The surface this binder covers is a shallow, mostly greasy patch built from several helices. Leucine, isoleucine, valine, methionine, phenylalanine and tryptophan side chains fill its middle, while acids, a histidine and a few polar residues sit among them and around the rim. It belongs to a GntR C-terminal domain-containing protein from Halomonas. GntR proteins are a large family of bacterial transcription regulators.

Everything below, structures and outcomes alike, is computed from a model's view of the interface; nothing has been measured in a laboratory.

Target sequence: MIPQLVREIYAFRYSAEPVVAGLAALAAQAEDIDQLENAFAGMQSTAGSVDSRAEHAEYDVAFHDAAYRASHNLVWRQMGHLLRPSIMALVHRSQHRTDTLDDSLARHRQVLEAIRNRDVNAAENAAREVLRRTATDLGIVSQ

Starting binder sequence: MKKKRNMKRAVKNALRFLRALMRFYKEADGESDESKKFLKEAKVVEKNLEEILEELEEEIKEEQ

The binder is a 64-residue minibinder that meets the target with two helices. Helix 1 runs along target residues Leu5, Glu8, Ile9, Phe12, Ser15 and Trp76, with its Lys3 near Glu124. Helix 2 covers Val75, Gln78, Met79 and Leu82. Each mutant is compared with the parent, the best design so far, and replaces it only if the model predicts a gain. Try to guess each answer before reading it.

## Mutant 1: E41S

Binder Glu41, on helix 2, lies at the edge of the interface and makes only light contact with target His81 and Leu82. What happens if this charged side chain becomes a small, neutral serine?

Prediction: a large predicted loss, so the parent stays. The model finds no placement it trusts for this mutant, so there are no new contacts to read. Losing a negative charge beside a histidine may matter, but the light contacts alone don't explain so large an effect.

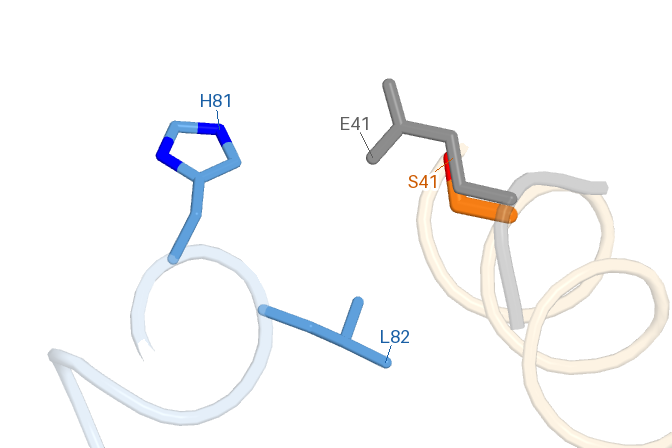
E41S in close-up, with the old side chain in gray, the new one in orange, and target His81 and Leu82 in blue. Dashes in these pictures mark polar contacts in a single prediction; a bond that most other predictions lack is treated as absent in the text.

## Mutant 2: V45Q and N48Q

Two changes come together on helix 2. Val45 packs against target Gln78, Met79 and Leu82, and Asn48 hydrogen-bonds to Gln78. Can two glutamines, longer and both polar, do the same work?

Prediction: a predicted loss, and the parent is kept. Gln45 still packs on the same three residues, but Gln48 only grazes Gln78 and its hydrogen bond is gone. Binder Leu49 also lets go of Val75. The missing bond is a likely contributor, though the pair can't be separated here.

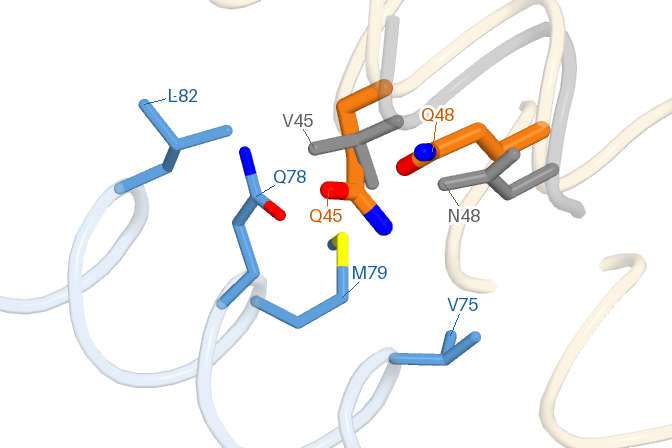
V45Q and N48Q beside target Val75, Gln78, Met79 and Leu82.

## Mutant 3: N48D

Now Asn48 changes alone. In the parent it hydrogen-bonds to target Gln78. Aspartate is almost the same size but carries a negative charge. Is the shape enough?

Prediction: a loss is predicted, and Asn48 stays in the parent. Asp48 makes only slight contact with Val75 and Gln78, without the hydrogen bond. Phe24 picks up Leu5, but Arg9 and Ala10 lose Ser15, and Asn13 loses its packing on Phe12. The likely reason is that a charged group pairs less well with neutral Gln78 than the amide did.

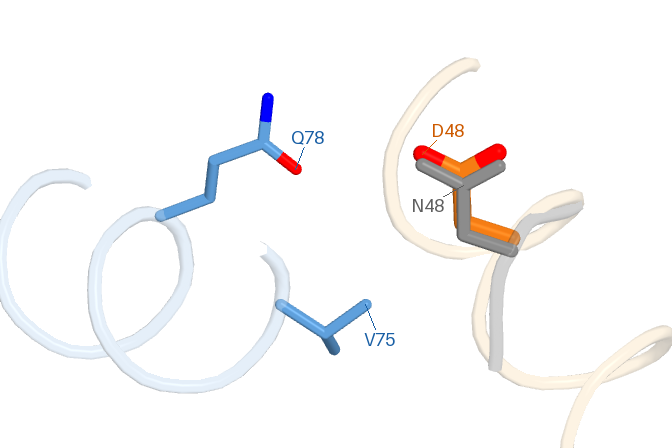
N48D next to target Val75 and Gln78.

## Mutant 4: A10G and A14L

Both changes fall on the face of helix 1 that meets Trp76. Ala10 packs on target Ser15, Ala16 and Trp76; Ala14 packs on Phe12, Trp76 and Met79. What if the first shrinks to glycine and the second grows to leucine?

Prediction: a large predicted loss; neither change is carried forward. The model offers no reliable pose, so the new contacts can't be described. Leucine may be too bulky where alanine fits closely, and glycine is known to loosen helices, but this mutant can't say which change does the harm.

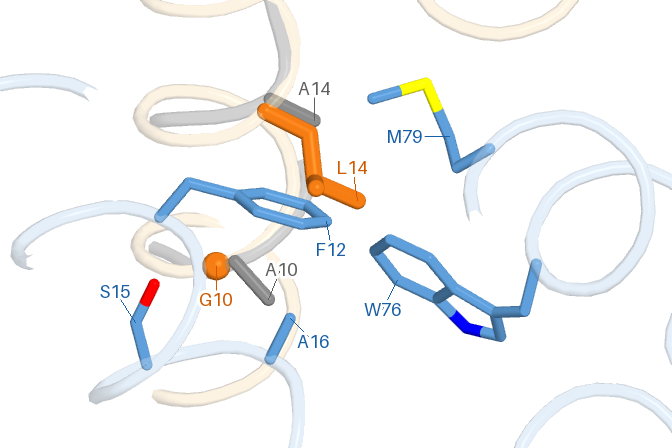
A10G and A14L laid onto the earlier design's pose, near target Phe12, Ser15, Ala16, Trp76 and Met79.

## Mutant 5: A10K

Ala10 is changed by itself this time. It is a small residue resting on target Ser15, Ala16 and Trp76. Could a long, positively charged lysine find room there?

Prediction: the model expects a large loss, and the parent keeps Ala10. Again no confident placement emerges. A plausible reading is that a long charged chain suits neither the space nor the largely nonpolar surroundings.

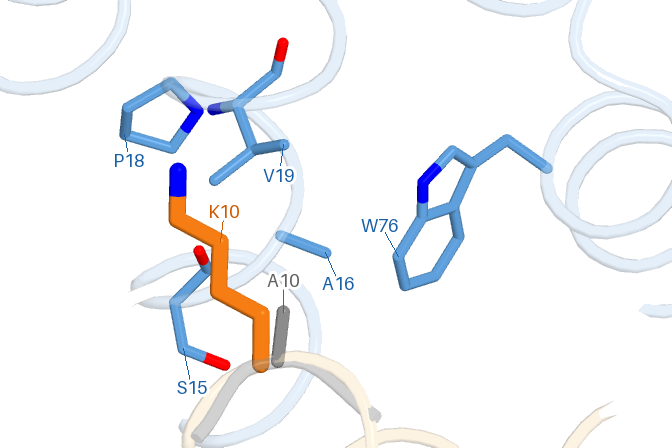
A10K laid onto the earlier design's pose, near target Ser15, Ala16, Pro18, Val19 and Trp76.

## Mutant 6: L18I

Leu18, on helix 1, just brushes target Leu82. Isoleucine has the same number of atoms and is equally greasy, but branches closer to the backbone. Does that matter?

Prediction: a predicted loss, with the parent unchanged. Ile18 actually packs more fully on Leu82, yet Arg9 loses Ser15 and Asn13 loses Phe12. The local contact improves while others slip, so the cost probably lies in how the rest of the helix settles.

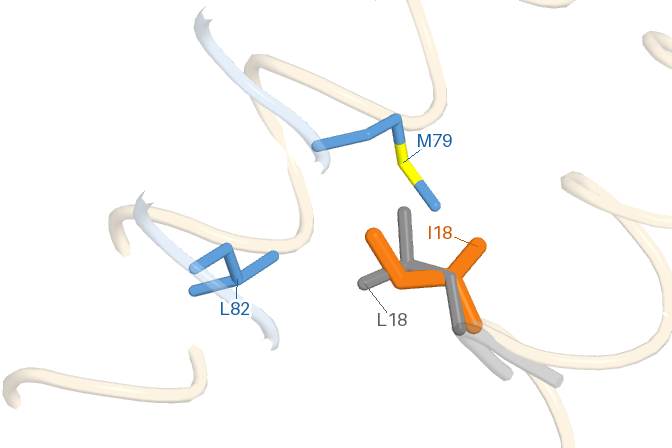
L18I with target Met79 and Leu82.

## Mutant 7: A20L

Ala20 sits on helix 1 and barely reaches target Leu5. What does a larger nonpolar side chain do here?

Prediction: a predicted gain, and A20L enters the parent. Leu20 packs on Leu5 and Glu8, and binder Phe24 now packs on Leu5 as well. The likely reason is simple: more greasy surface is buried against a greasy neighbor.

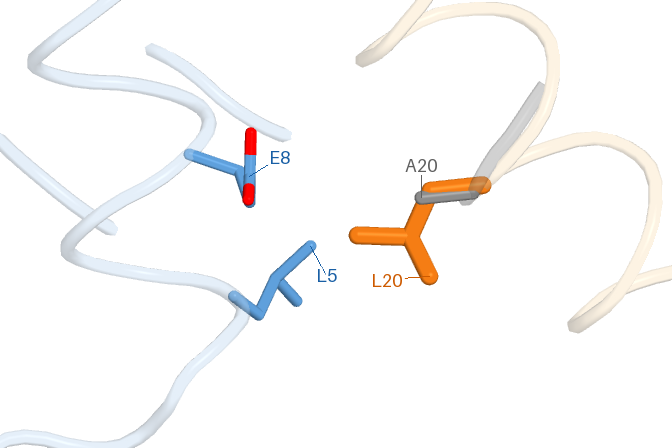
A20L with target Leu5 and Glu8.

## Mutant 8: R16V

Arg16, on helix 1, packs on target Glu8 and forms a salt bridge with it. Valine is nonpolar and much shorter. Can it hold the position?

Prediction: a large predicted loss; Arg16 remains. Val16 hardly touches Glu8, and the salt bridge disappears. Leaving an acid without its positive partner probably accounts for much of the cost.

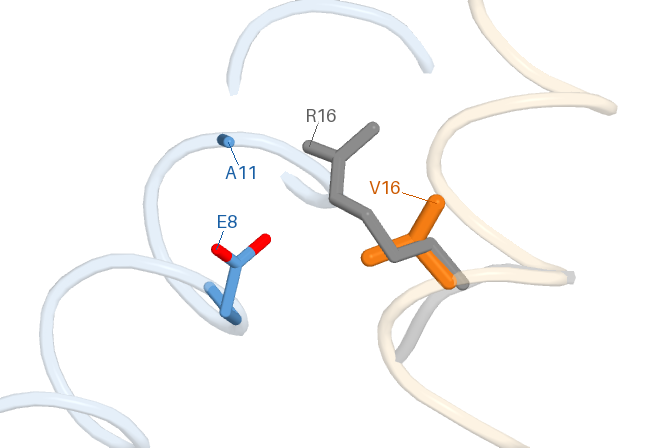
R16V with target Glu8 and Ala11.

## Mutant 9: R16K and F38V

Lysine keeps the positive charge that Arg16 uses against target Glu8. In the same mutant, Phe38 on helix 2, which packs on Leu82, is trimmed to valine. Is keeping the charge enough?

Prediction: a large loss is predicted, and neither change is kept. No trustworthy pose is found, so the contacts give no explanation. The smaller valine may cover Leu82 less well, or lysine may replace arginine poorly; the two can't be told apart.

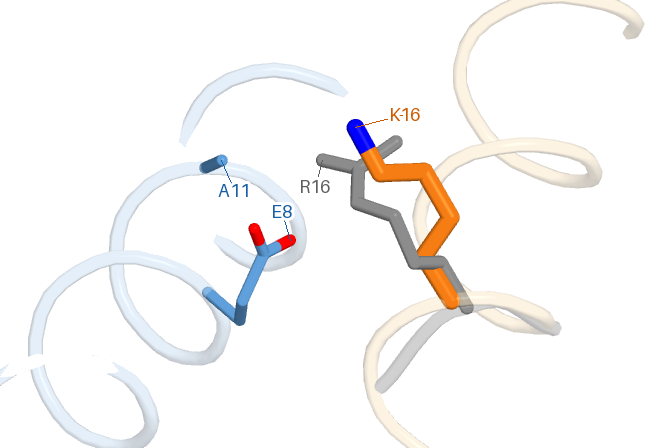
R16K with target Glu8 and Ala11.

## Mutant 10: K3R and V45T

Lys3, near the start of helix 1, hydrogen-bonds to target Asn121 and forms a salt bridge with Glu124. Val45, on helix 2, packs on Gln78, Met79 and Leu82. What if one positive residue replaces another, and valine gives way to the similarly sized but polar threonine?

Prediction: a predicted gain, so both changes join the parent. Arg3 keeps both of its partners. Thr45 keeps all its packing and adds a hydrogen bond to Gln78. Elsewhere, Leu18 now packs on Met79, and Glu41 hydrogen-bonds to His81. The added polar contacts are a reasonable explanation, but credit can't be divided between the two changes.

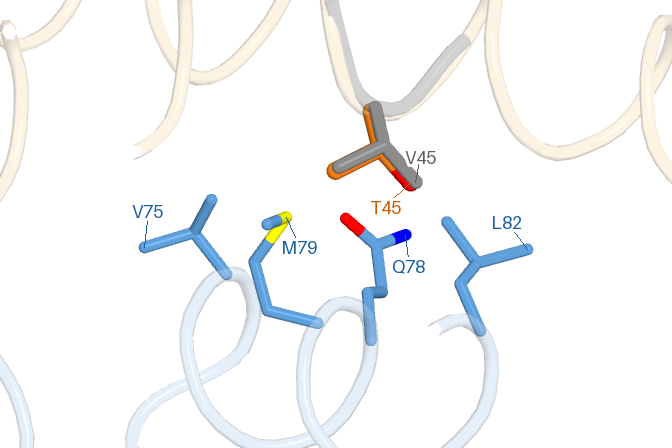
V45T with target Val75, Gln78, Met79 and Leu82.

## Mutant 11: R16N

Back to Arg16 and its salt bridge with target Glu8. Asparagine is polar but shorter and neutral. Will polarity do instead of charge?

Prediction: a predicted loss, and the parent keeps arginine. Asn16 makes only faint contact with Glu8, and the salt bridge is gone. As with valine, the missing positive charge is the likely cause.

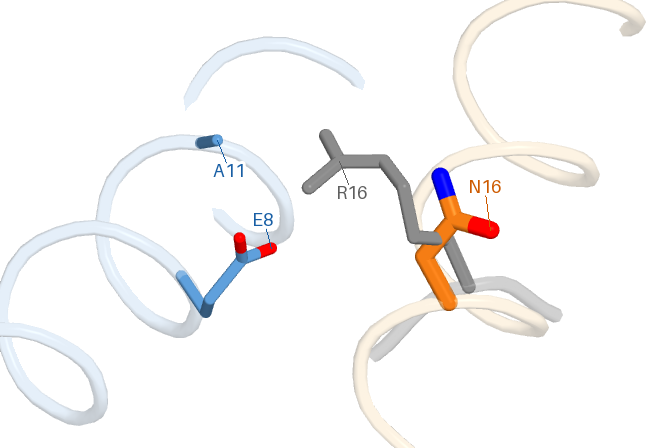
R16N with target Glu8 and Ala11.

## Mutant 12: A14N

Ala14 packs on target Phe12, Trp76 and Met79. What follows when this small nonpolar residue becomes a somewhat larger, polar asparagine?

Prediction: a large predicted loss; the change is dropped. Asn14 still packs on the same three residues, but the whole pose shifts. Arg3 loses both Asn121 and Glu124, and Met7 loses Val19. A polar group probably sits poorly among such nonpolar neighbors.

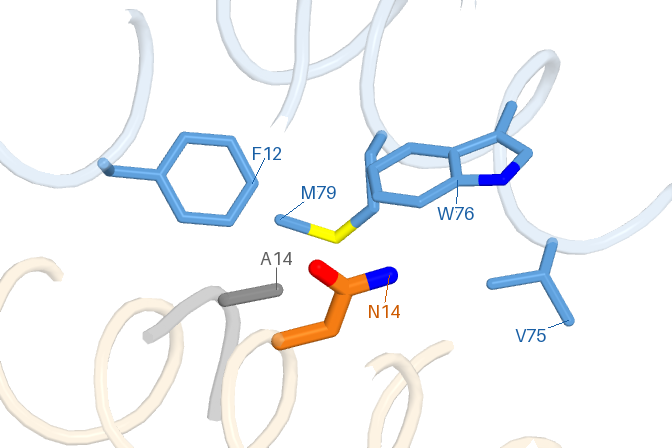
A14N with target Phe12, Val75, Trp76 and Met79.

## Mutant 13: F17A

Phe17 is a large aromatic residue on helix 1, packing on target Leu5, Glu8, Ile9 and Leu83. What happens when nearly all of that side chain is removed?

Prediction: a predicted gain, and F17A is carried forward. Ala17 only skims Glu8, Ile9 and Phe12, while nearby Leu20 adds packing on Gln4. The contacts alone don't explain this result, since more seem to go than arrive. Relief of crowding is possible, but unproven.

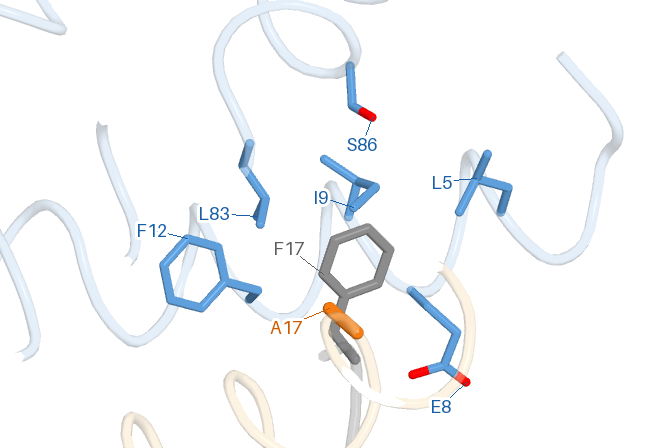
F17A with target Leu5, Glu8, Ile9, Phe12, Leu83 and Ser86.

## Mutant 14: E41Y and L49M

Two changes on helix 2. Glu41 now hydrogen-bonds to target His81, and Leu49 packs on Val75. How do an aromatic tyrosine and a longer, flexible methionine compare?

Prediction: a large predicted loss, leaving the parent as it was. Met49 reaches more of the target, touching Val75, Trp76 and Met79. Tyr41, however, only brushes Leu82, and the hydrogen bonds from position 41 to His81 and from Thr45 to Gln78 both vanish. Those lost polar contacts may outweigh the extra packing, though the changes aren't separated.

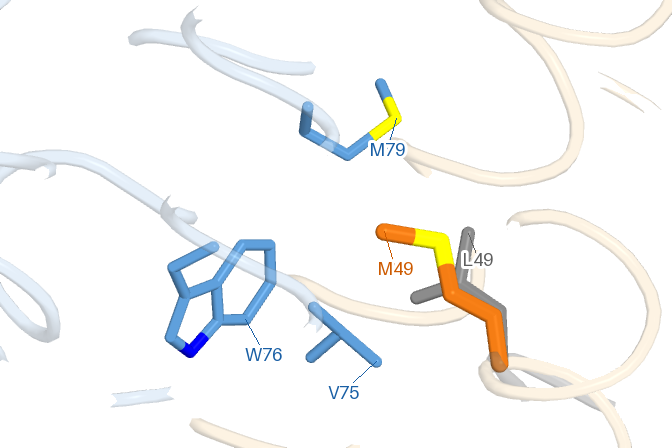
L49M with target Val75, Trp76 and Met79.

## Mutant 15: I52M

Ile52, further along helix 2, packs on target Val75. Does methionine's extra reach help?

Prediction: no real predicted change, so the parent stays. Met52 holds Val75 and adds Trp76. Any benefit may be offset by the cost of pinning down a more flexible side chain.

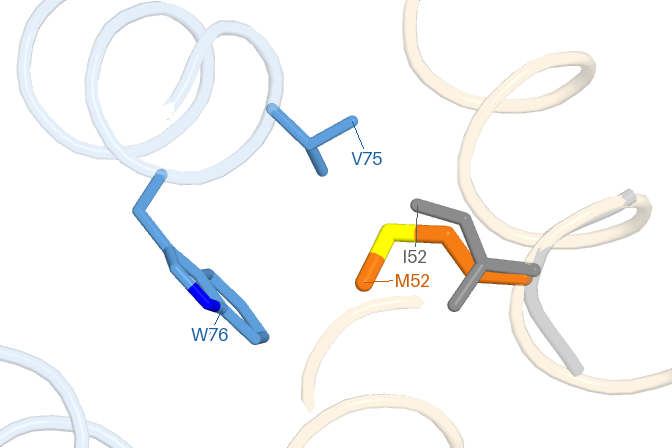
I52M with target Val75 and Trp76.

## Mutant 16: A14K

Position 14 again, where alanine packs on target Phe12, Trp76 and Met79. What about a long side chain with a positive charge?

Prediction: a large predicted loss, and Ala14 stays. The model settles on no confident pose. Lysine is both bigger than alanine and charged, and either trait could be unwelcome on this nonpolar ground.

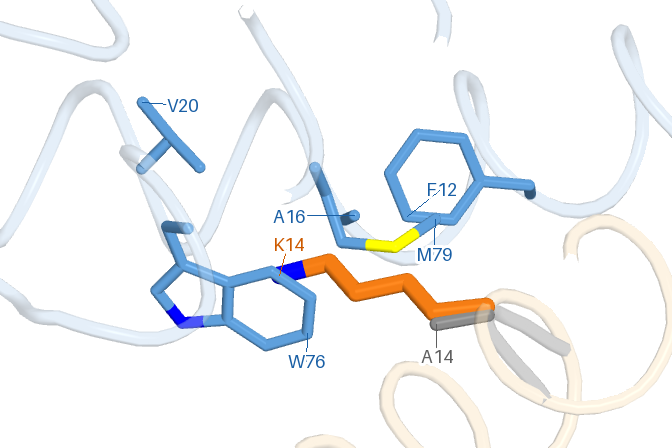
A14K laid onto the earlier design's pose, near target Phe12, Ala16, Val20, Trp76 and Met79.

## Mutant 17: V11A

Val11, on helix 1, packs on target Trp76. How much does the interface depend on it?

Prediction: the model sees no meaningful gain or loss, and the parent keeps valine. Ala11 makes only slight contact with Trp76, while Ala17 now packs on Glu8. Trp76 has several other binder neighbors, which may be why the trimming costs so little.

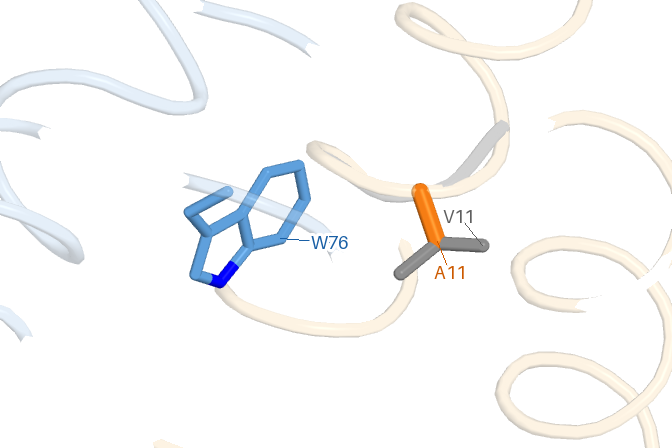
V11A with target Trp76.

## Mutant 18: M1L

Met1 lies in the loop before helix 1 and has no steady contact with the target. Does exchanging it for leucine register at all?

Prediction: essentially no predicted change; the parent is kept. Leu1 has no steady contact either, so a neutral result is what one would expect.

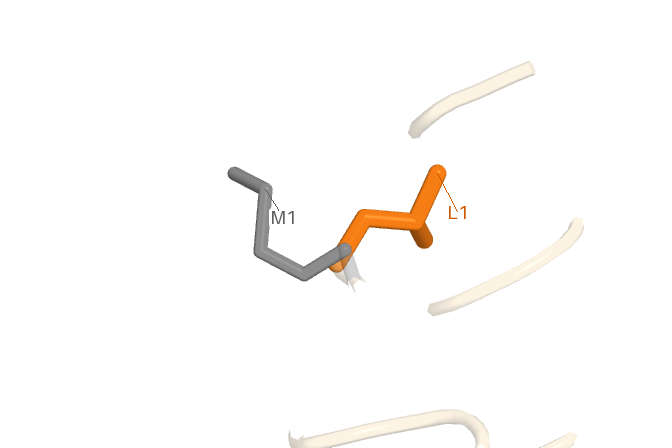
M1L at the start of the binder, with no target residue close enough to be drawn.

## Mutant 19: R9I

Arg9, on helix 1, packs on target Ser15. Is its long, charged side chain needed there, or will a nonpolar isoleucine serve?

Prediction: neither a clear gain nor a clear loss, so arginine stays in the parent. Ile9 touches Ser15 only lightly, and Ala17 packs on Glu8. Arg9 forms no salt bridge in the parent, which may be why its charge is not missed.

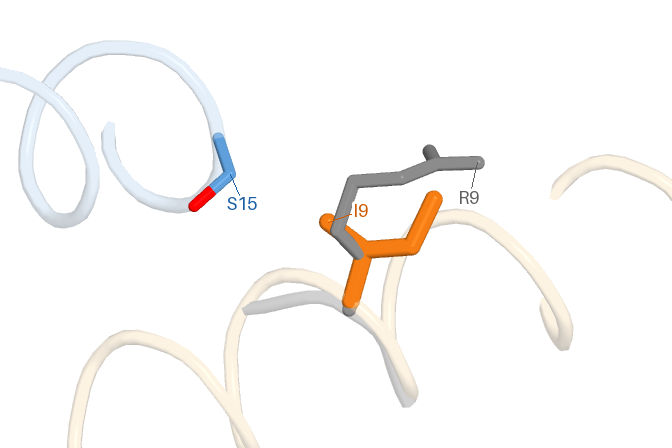
R9I with target Ser15.

## The overall best

The best design is the parent left by mutant 13. It carries A20L, K3R, V45T and F17A, and shows a large predicted gain over the starting binder.

Final binder sequence: MKRKRNMKRAVKNALRALRLLMRFYKEADGESDESKKFLKEAKVTEKNLEEILEELEEEIKEEQ

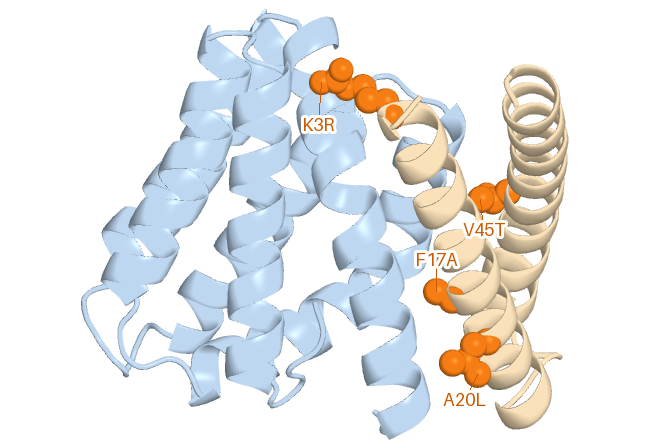
The whole final complex, with the target in pale blue, the binder in pale orange, and the side chains that differ from the start as orange spheres.

## What this target wants from a binder

The predictions favor a helix that lies close to Trp76. Positions 10 and 14 call for alanine: lysine brings a large predicted loss at either one, and so does asparagine at 14. The paired glycine and leucine mutant points the same way, without showing which change is at fault.

Position 16 favors arginine facing Glu8. Valine and asparagine both lose the salt bridge and fare worse, while the doubt over lysine remains because F38V came with it. At position 3, a positive residue suits Asn121 and Glu124; arginine was part of a gain, but shared it with V45T.

Near Leu5, position 20 rewards a larger nonpolar side chain, and position 17 does better with alanine than with phenylalanine. Filling space helps in one place and not in its neighbor. Leucine is preferred to isoleucine at position 18.

On helix 2, polar contacts count. Asn48 is best left alone, since aspartate loses its hydrogen bond to Gln78, as does glutamine in a paired mutant. Glu41 beside His81 also looks worth keeping, most clearly against serine. Threonine at 45 offers both packing and a hydrogen bond, though its own share of the gain is unknown.

Positions 1, 9, 11 and 52 tolerate the single changes tried, so they are less likely to repay effort. What to avoid is bulk or polarity against Trp76, an unpaired Glu8, and the assumption that more contacts always mean stronger predicted binding.